# Editing a nanobody against zinc finger MYND domain-containing protein 12

The binder covers a mostly helical surface of zinc finger MYND domain-containing protein 12 from Neognathae, where greasy and aromatic side chains mix with polar ones. Nothing here was measured: structures and outcomes alike come from computation.

Target sequence: GQAQGKGDVDHQKADWVSIHQRICQLLIPIRTSPPFHLTEEESRHSTEQLEKRQKYIIDLAHRTAQEFILGGKHKEALPAALHALRFSAEVYGSDSVQLVPAYLLLAEASTGVGHLLEASKYLSQAQWIVLRTPDCSVAIQYKLHRSLGLLYAAEGNFEQALYHLAND

Starting nanobody: QVQLQESGGGLVQAGGSLRLSCAASGSLSNLIHMDWDRQAPGKQRELVATIGGDGGTSYADSVKGRFTISRDNAKNTVYLQMNSLKPEDTAVYYCNAIIRGGGILLKGYWGQGTQVTVSS

Co-folded model of the target and the binder:
Amino acid sequence: GQAQGKGDVDHQKADWVSIHQRICQLLIPIRTSPPFHLTEEESRHSTEQLEKRQKYIIDLAHRTAQEFILGGKHKEALPAALHALRFSAEVYGSDSVQLVPAYLLLAEASTGVGHLLEASKYLSQAQWIVLRTPDCSVAIQYKLHRSLGLLYAAEGNFEQALYHLAND
Amino acid sequence: QVQLQESGGGLVQAGGSLRLSCAASGSLSNLIHMDWDRQAPGKQRELVATIGGDGGTSYADSVKGRFTISRDNAKNTVYLQMNSLKPEDTAVYYCNAIIRGGGILLKGYWGQGTQVTVSS
Repeated sequence: GQAQGKGDVDHQKADWVSIHQRICQLLIPIRTSPPFHLTEEESRHSTEQLEKRQKYIIDLAHRTAQEFILGGKHKEALPAALHALRFSAEVYGSDSVQLVPAYLLLAEASTGVGHLLEASKYLSQAQWIVLRTPDCSVAIQYKLHRSLGLLYAAEGNFEQALYHLAND
Repeated sequence: QVQLQESGGGLVQAGGSLRLSCAASGSLSNLIHMDWDRQAPGKQRELVATIGGDGGTSYADSVKGRFTISRDNAKNTVYLQMNSLKPEDTAVYYCNAIIRGGGILLKGYWGQGTQVTVSS
């Protein structure tokens, strides 16, 4: 089933320029930190802070892309979804199941703007990762099935669209 | 529909060799990759070796130079030749195939696994 969004979309929406400005603000401490000799403990803490900021950036980019898609602004969602993918690859590695949500956002946004070849490429990569991930979470599998169904519907293949939406 | 059956596992002394086989029942005509993965107790499953539909191969760093993946299309079988085995190679070895289905759909198949135990 399709869940209806919660909360006010306008309060959670951010345009691409605003997202870029927020990401730049989060990176300022990293760029302005002076070079220095770190103890092992200080180095470990600094790395932990960087990872927390990177994961926050991924979450922000993901939520922003979702809000644009919910509002029908699929073209505006693409840059945010691309940032979610790029930062996820940096944090988790290029073959991680953690990249699948970003691939699905890209596929849905691409489908919405009518770029069906690009959407299929993103869905192929998501399928690849899921098919090679034993015990992949039900939540990720559900989202993949939904995305496949949406693309099939956009292509006019309603038999396959109904199958994937019904069997997620 | 494809079913994969691994065989050739067993107990071997360190420094020894084993050859694993993955026999496929069903069509592999649209094969993208066949892979060997392994999972040691308490560890995550890891990719060991890959052979593509075009015959290209790749290997994990931990097995390069010791393991060789190959394919016999006539027998519909993929092999993993494992030489210079080490105790850390002890794991269940799984065969995986990913094929192109219709349109955008990919299909993946896993075998049940075969145990390899390398004694010191």

Numbering is sequential along each chain, not by an antibody scheme. The binder's CDR3 loop lies across the target's Gln127, Leu131 and Tyr152, while CDR1 meets the target's Trp128 and Arg132. Each variant is made from, and compared with, the best design so far: the incumbent.

## I104V

Q: Binder Ile104, in CDR3, packs against target Leu148, Leu151 and Tyr152, and its backbone hydrogen-bonds to Gln127. Is I104V predicted to bind better?

A: No, predicted worse. Valine keeps those contacts and adds target Ser120, but with one carbon fewer it probably fills this greasy patch less well.

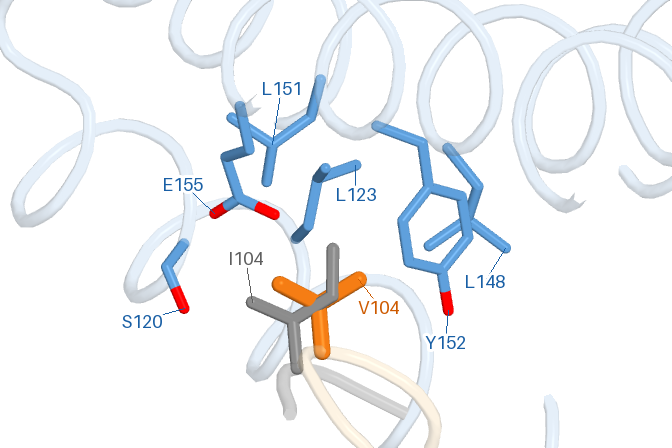
I104V near target Leu148, Leu151 and Tyr152, with the old side chain gray, the new one orange and target residues blue. The close-ups each come from a single predicted structure, whose polar contacts are dashed; some don't hold up in repeat predictions, and the text doesn't count them.

## I98L

Q: Binder Ile98, in CDR3, rests on target Trp128 and Leu131. Would you expect I98L to be a gain or a loss for binding?

A: Seemingly a large loss, with no reliable pose predicted. Leucine is equally greasy but branches farther from the backbone, so shape probably matters here.

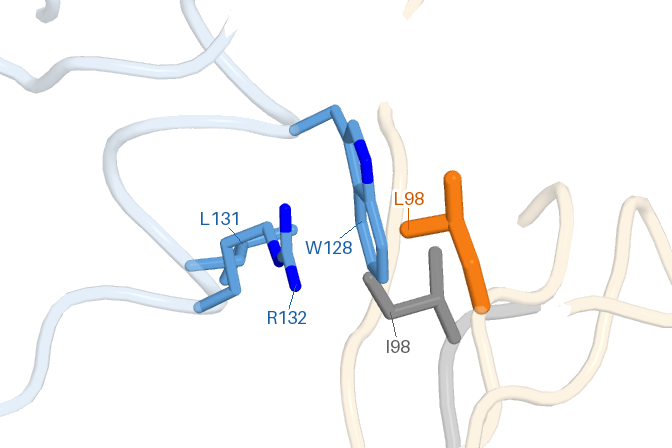
I98L beside target Trp128, Leu131 and Arg132.

## I98Y and G108R

Q: Binder Ile98 packs on target Trp128 and Leu131; Gly108, also in CDR3, grazes Leu131. Say whether I98Y with G108R is predicted to hurt or help binding.

A: It hurts badly in the model, which finds no convincing complex. Either bulky replacement could crowd target Leu131.

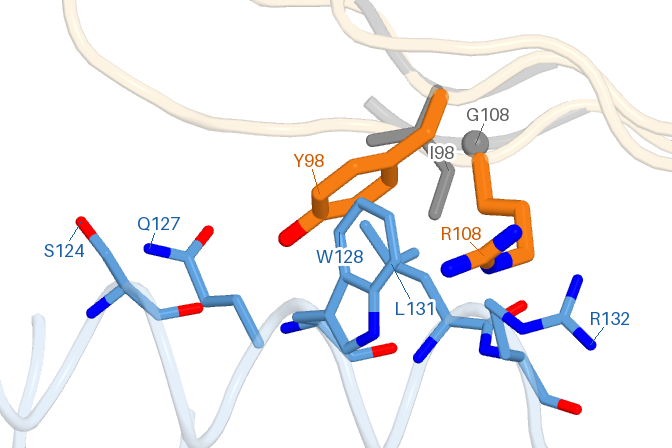
I98Y and G108R overlaid on the incumbent's pose, near target Trp128 and Leu131.

## I104G and L106M

Q: Binder Ile104 covers target Leu148, Leu151 and Tyr152, and Leu106 lies against Ser124 and Gln127; both backbones bond to Gln127. Is I104G with L106M predicted to bind better?

A: No, predicted far worse, with an uncertain pose. Glycine removes a packing side chain and methionine adds flexibility, but their effects cannot be separated.

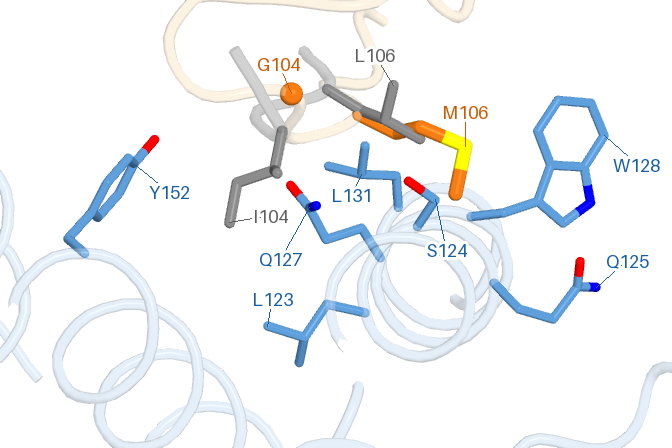
I104G and L106M overlaid on the incumbent's pose, near target Ser124, Gln127 and Tyr152.

## N96M

Q: Binder Asn96, at the base of CDR3, hydrogen-bonds to target Arg132. Is N96M a predicted gain or loss?

A: Seemingly a loss. Methionine packs on target Leu131 and Arg132, and the pose shifts. The added packing apparently cannot replace a compact polar side chain.

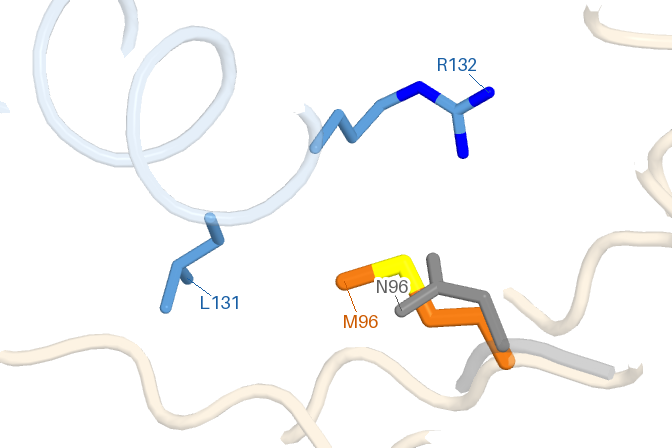
N96M beside target Leu131 and Arg132.

## I104S

Q: Binder Ile104 sits on target Leu148, Leu151 and Tyr152, its backbone bonded to Gln127. Say whether I104S should hurt or help predicted binding.

A: It hurts greatly, and the model cannot place the binder reliably. Small, polar serine is probably poor cover for this hydrophobic patch. The starting design is still the incumbent.

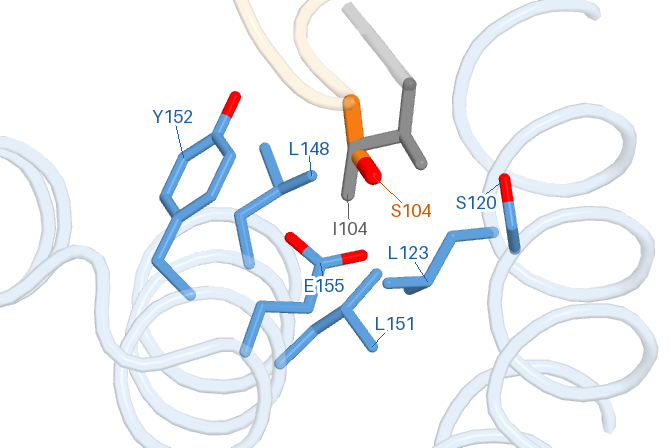
I104S near target Leu148, Leu151 and Tyr152.

## H33S

Q: Binder His33, in CDR1, packs against target Trp128. Is H33S predicted to be the better binder?

A: Yes, predicted better, and it becomes the incumbent. Serine hydrogen-bonds to Trp128, although binder Asn96 loses its bond to target Arg132. A small hydroxyl may suit the tryptophan better than a bulky ring.

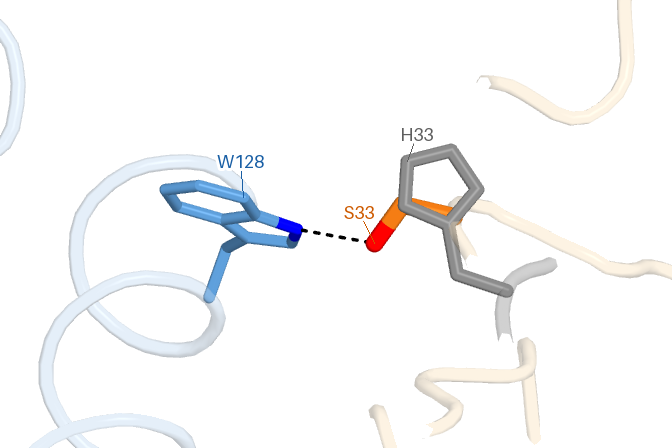
H33S beside target Trp128.

## S33V and I98Q

Q: Binder Ser33 bonds to target Trp128, and Ile98 now packs on Trp128, Leu131 and Arg132. Would you expect a gain or a loss from S33V with I98Q?

A: A large predicted loss, without a dependable pose. One edit removes a hydroxyl and the other makes a greasy contact polar; either could be responsible.

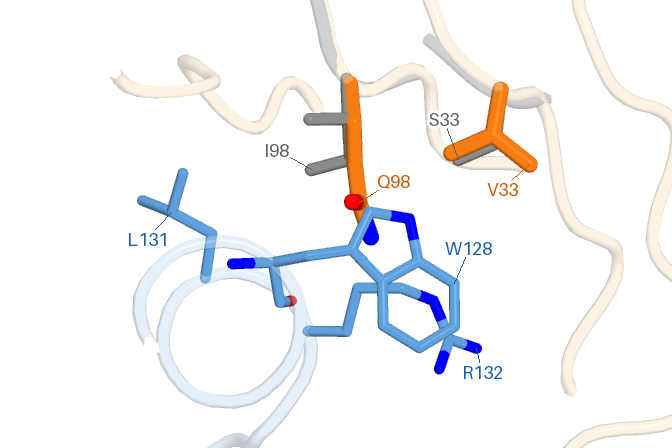
S33V and I98Q overlaid on the incumbent's pose, near target Trp128, Leu131 and Arg132.

## G108S

Q: Binder Gly108 only brushes target Leu131. Say whether G108S is predicted to hurt or help.

A: It hurts predicted binding. Serine packs on Leu131, but binder Leu106 loses contact with target Ser124. Even a small side chain may displace the loop.

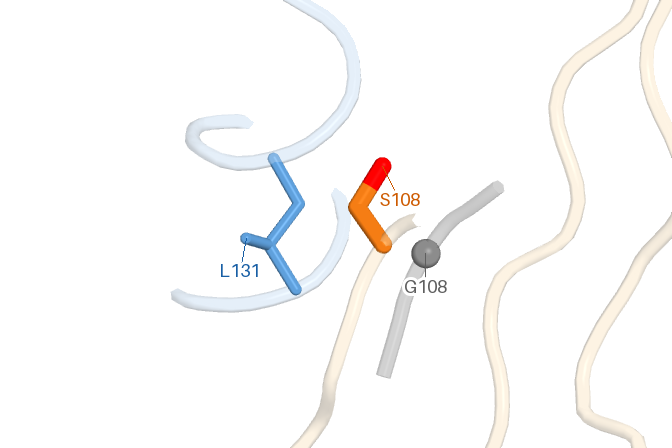
G108S beside target Leu131.

## G108R

Q: Binder Gly108 lies at the edge of target Leu131. Is G108R alone predicted to bind better?

A: No, predicted far worse, with no trustworthy pose. Arginine may be too large, and brings positive charge near target Arg132. This edit could have sufficed to spoil its earlier pairing with I98Y.

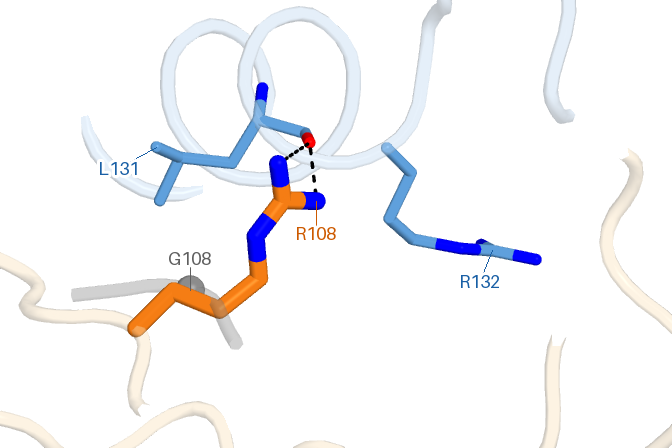
G108R near target Leu131 and Arg132.

## G108Y

Q: Binder Gly108 makes slight contact with target Leu131. Is G108Y a predicted gain or loss?

A: Seemingly a large loss, and the binder's placement is uncertain. Tyrosine is uncharged, which suggests that bulk, or losing glycine's backbone freedom, is trouble enough.

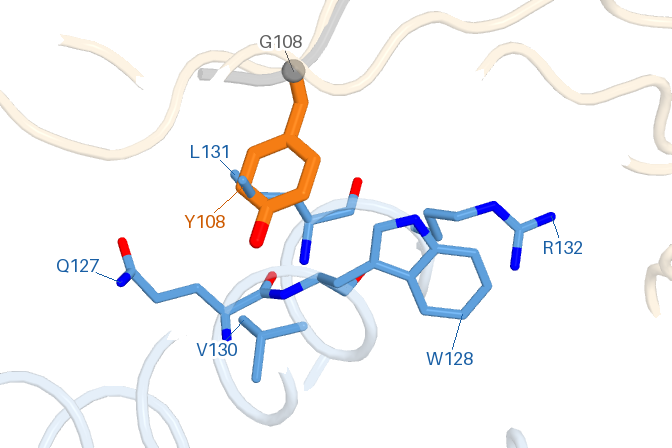
G108Y overlaid on the incumbent's pose, near target Trp128, Leu131 and Arg132.

## I104R and L106T

Q: Binder Ile104 packs on target Leu148, Leu151 and Tyr152, and Leu106 on Ser124, Gln127 and Trp128; both backbones bond to Gln127. Say whether I104R with L106T is predicted to hurt or help.

A: It hurts severely in the model, leaving no credible pose. Both edits make hydrophobic contacts more polar, a plausible cause, though neither is isolated.

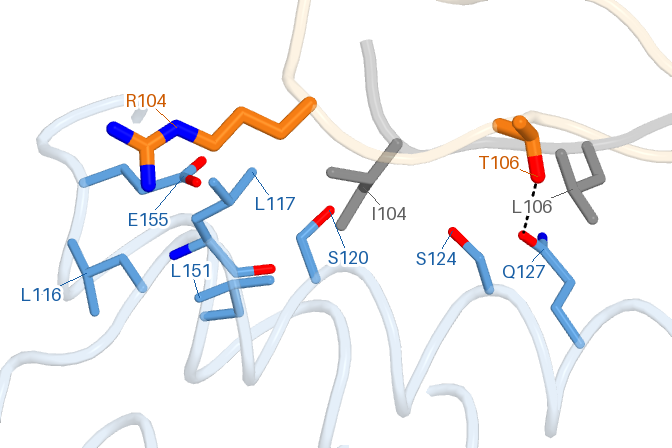
I104R and L106T near target Ser124, Gln127 and Leu151.

## I98V and G102P

Q: Binder Ile98 contacts target Trp128, Leu131 and Arg132, while Gly102, in CDR3, skims Tyr152. Is I98V with G102P predicted to bind better?

A: Yes, predicted better, and both edits enter the incumbent. Valine packs on target Trp128 and Arg132, proline still only skims Tyr152, and binder Trp110 regains a starting hydrogen bond to target Leu131's backbone. Valine keeps isoleucine's branching near the backbone and proline may stiffen the loop, but neither can be credited alone.

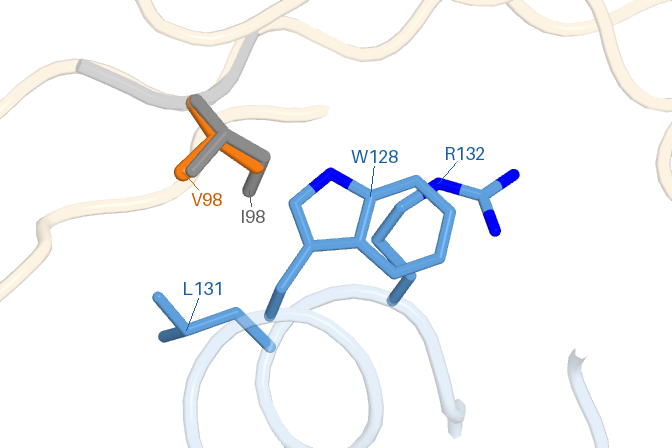
I98V beside target Trp128, Leu131 and Arg132.

## S33E and K107L

Q: Binder Ser33 hydrogen-bonds to target Trp128, and Lys107, in CDR3, hardly reaches Leu131. Would you expect a gain or a loss from S33E with K107L?

A: A large predicted loss, with no settled pose. Glutamate may be too long or too charged beside Trp128, but K107L could also contribute.

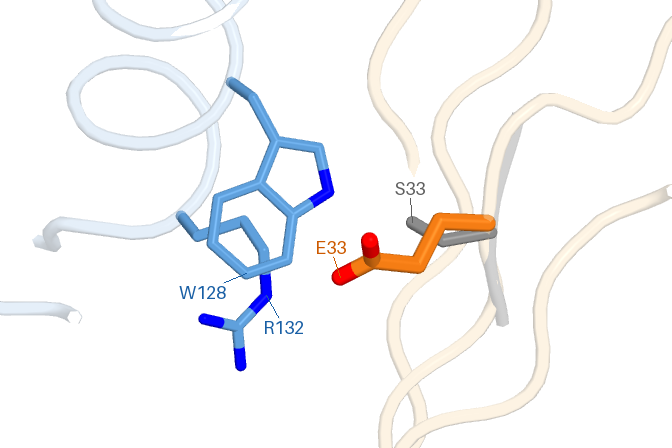
S33E overlaid on the incumbent's pose, near target Trp128 and Arg132.

## D35Q

Q: Binder Asp35, in CDR1, packs against target Arg132 and forms a salt bridge with it. Say whether D35Q is predicted to hurt or help.

A: It helps in the prediction and joins the incumbent. Glutamine keeps the packing and hydrogen-bonds to both the side chain and backbone of Arg132, while binder Asn96 gains a bond to target Leu131's backbone. Binder Asp37 loses its own salt bridge with Arg132, and Val98 its packing there. Glutamine's reach and ability to donate hydrogen bonds may outweigh the lost charge pairing.

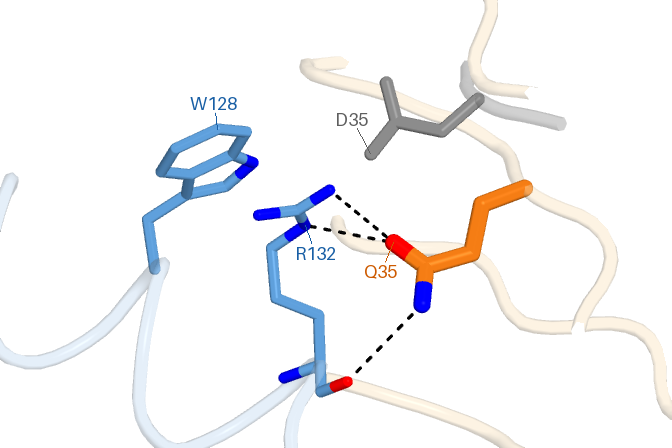
D35Q near target Trp128 and Arg132.

## G108Y

Q: In the current incumbent, binder Gly108 still just touches target Leu131. Is G108Y predicted to bind better on this background?

A: No, predicted far worse, again without a reliable pose. The intervening edits apparently make no room for tyrosine.

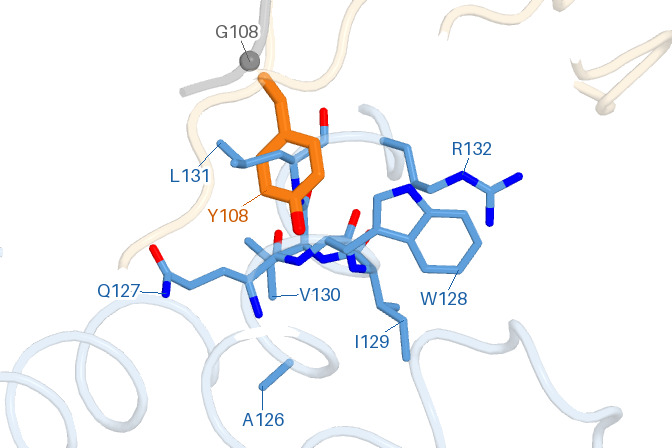
G108Y overlaid on the incumbent's pose, near target Gln127, Trp128 and Leu131.

## L105D

Q: Binder Leu105, in CDR3, packs on target Leu148. Is L105D a predicted gain or loss?

A: Seemingly a gain, and it is carried forward. Aspartate hydrogen-bonds to target Tyr152, Gln160 and His164, and packs on Tyr152. The binder backbone at 104 and 105 also bonds to Tyr152, though binder Trp110 loses its bond to target Leu131. A short polar side chain probably satisfies partners that leucine could not.

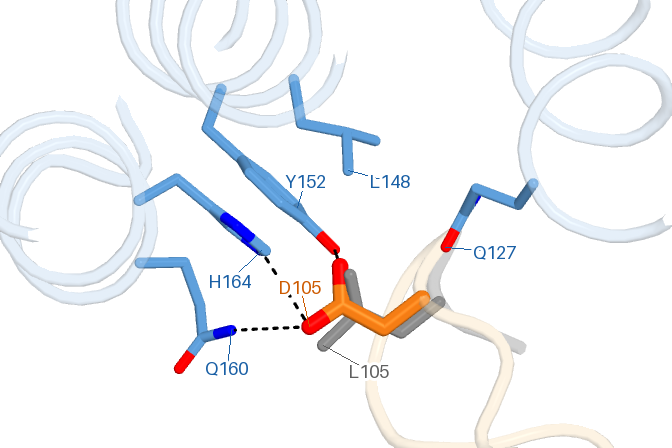
L105D among target Leu148, Tyr152, Gln160 and His164.

## D105N

Q: Binder Asp105 bonds to target Tyr152, Gln160 and His164. Say whether D105N is predicted to hurt or help.

A: Neither: predicted binding is comparable, and the incumbent keeps aspartate. Asparagine makes the same contacts, suggesting that shape and hydrogen bonding matter more than charge.

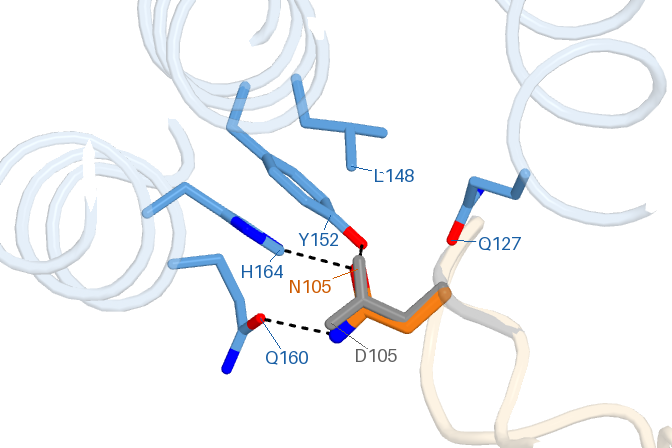
D105N among target Tyr152, Gln160 and His164.

## The resulting design

The best design carries H33S, D35Q, I98V, G102P and L105D. It is predicted to bind far better than the start, with a confidently modelled interface.

Final sequence: QVQLQESGGGLVQAGGSLRLSCAASGSLSNLISMQWDRQAPGKQRELVATIGGDGGTSYADSVKGRFTISRDNAKNTVYLQMNSLKPEDTAVYYCNAVIRGPGIDLKGYWGQGTQVTVSS

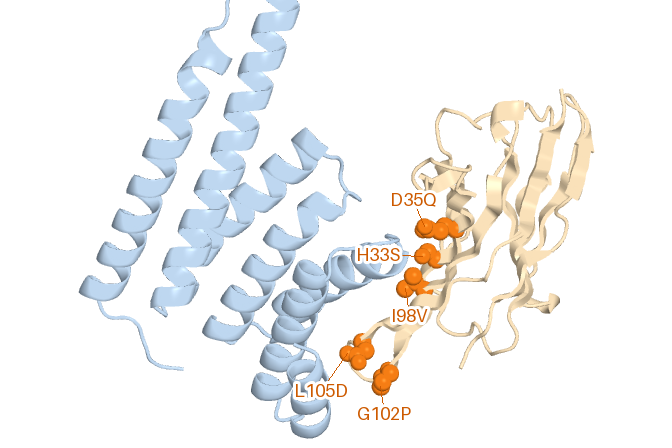
The final complex, with the target pale blue, the binder pale orange and side chains that differ from the start as orange spheres.

## What this target wants

The predictions favor a hydrophobic CDR3 core flanked by hydrogen bonds. Binder position 104 does best with isoleucine over target Leu148, Leu151 and Tyr152. Position 98 appears to want valine or isoleucine against target Trp128 and Leu131. Binder Leu106 packs on target Gln127 and Trp128, and the backbones of 104 and 106 hold Gln127. Proline at binder 102 is compatible, though its own contribution is unknown.

Around that core, the predictions favor binder serine at 33 for target Trp128, glutamine at 35 for Arg132, asparagine at 96 for Leu131's backbone, and aspartate or asparagine at 105 for Tyr152, Gln160 and His164. The binder's framework Trp110 and Arg45 pack on target Pro134, and its CDR2 Thr50 bonds to target Arg132.

In the binder, the predictions argue against shrinking position 104, putting leucine at 98 or methionine at 96, and replacing Gly108, especially with anything bulky.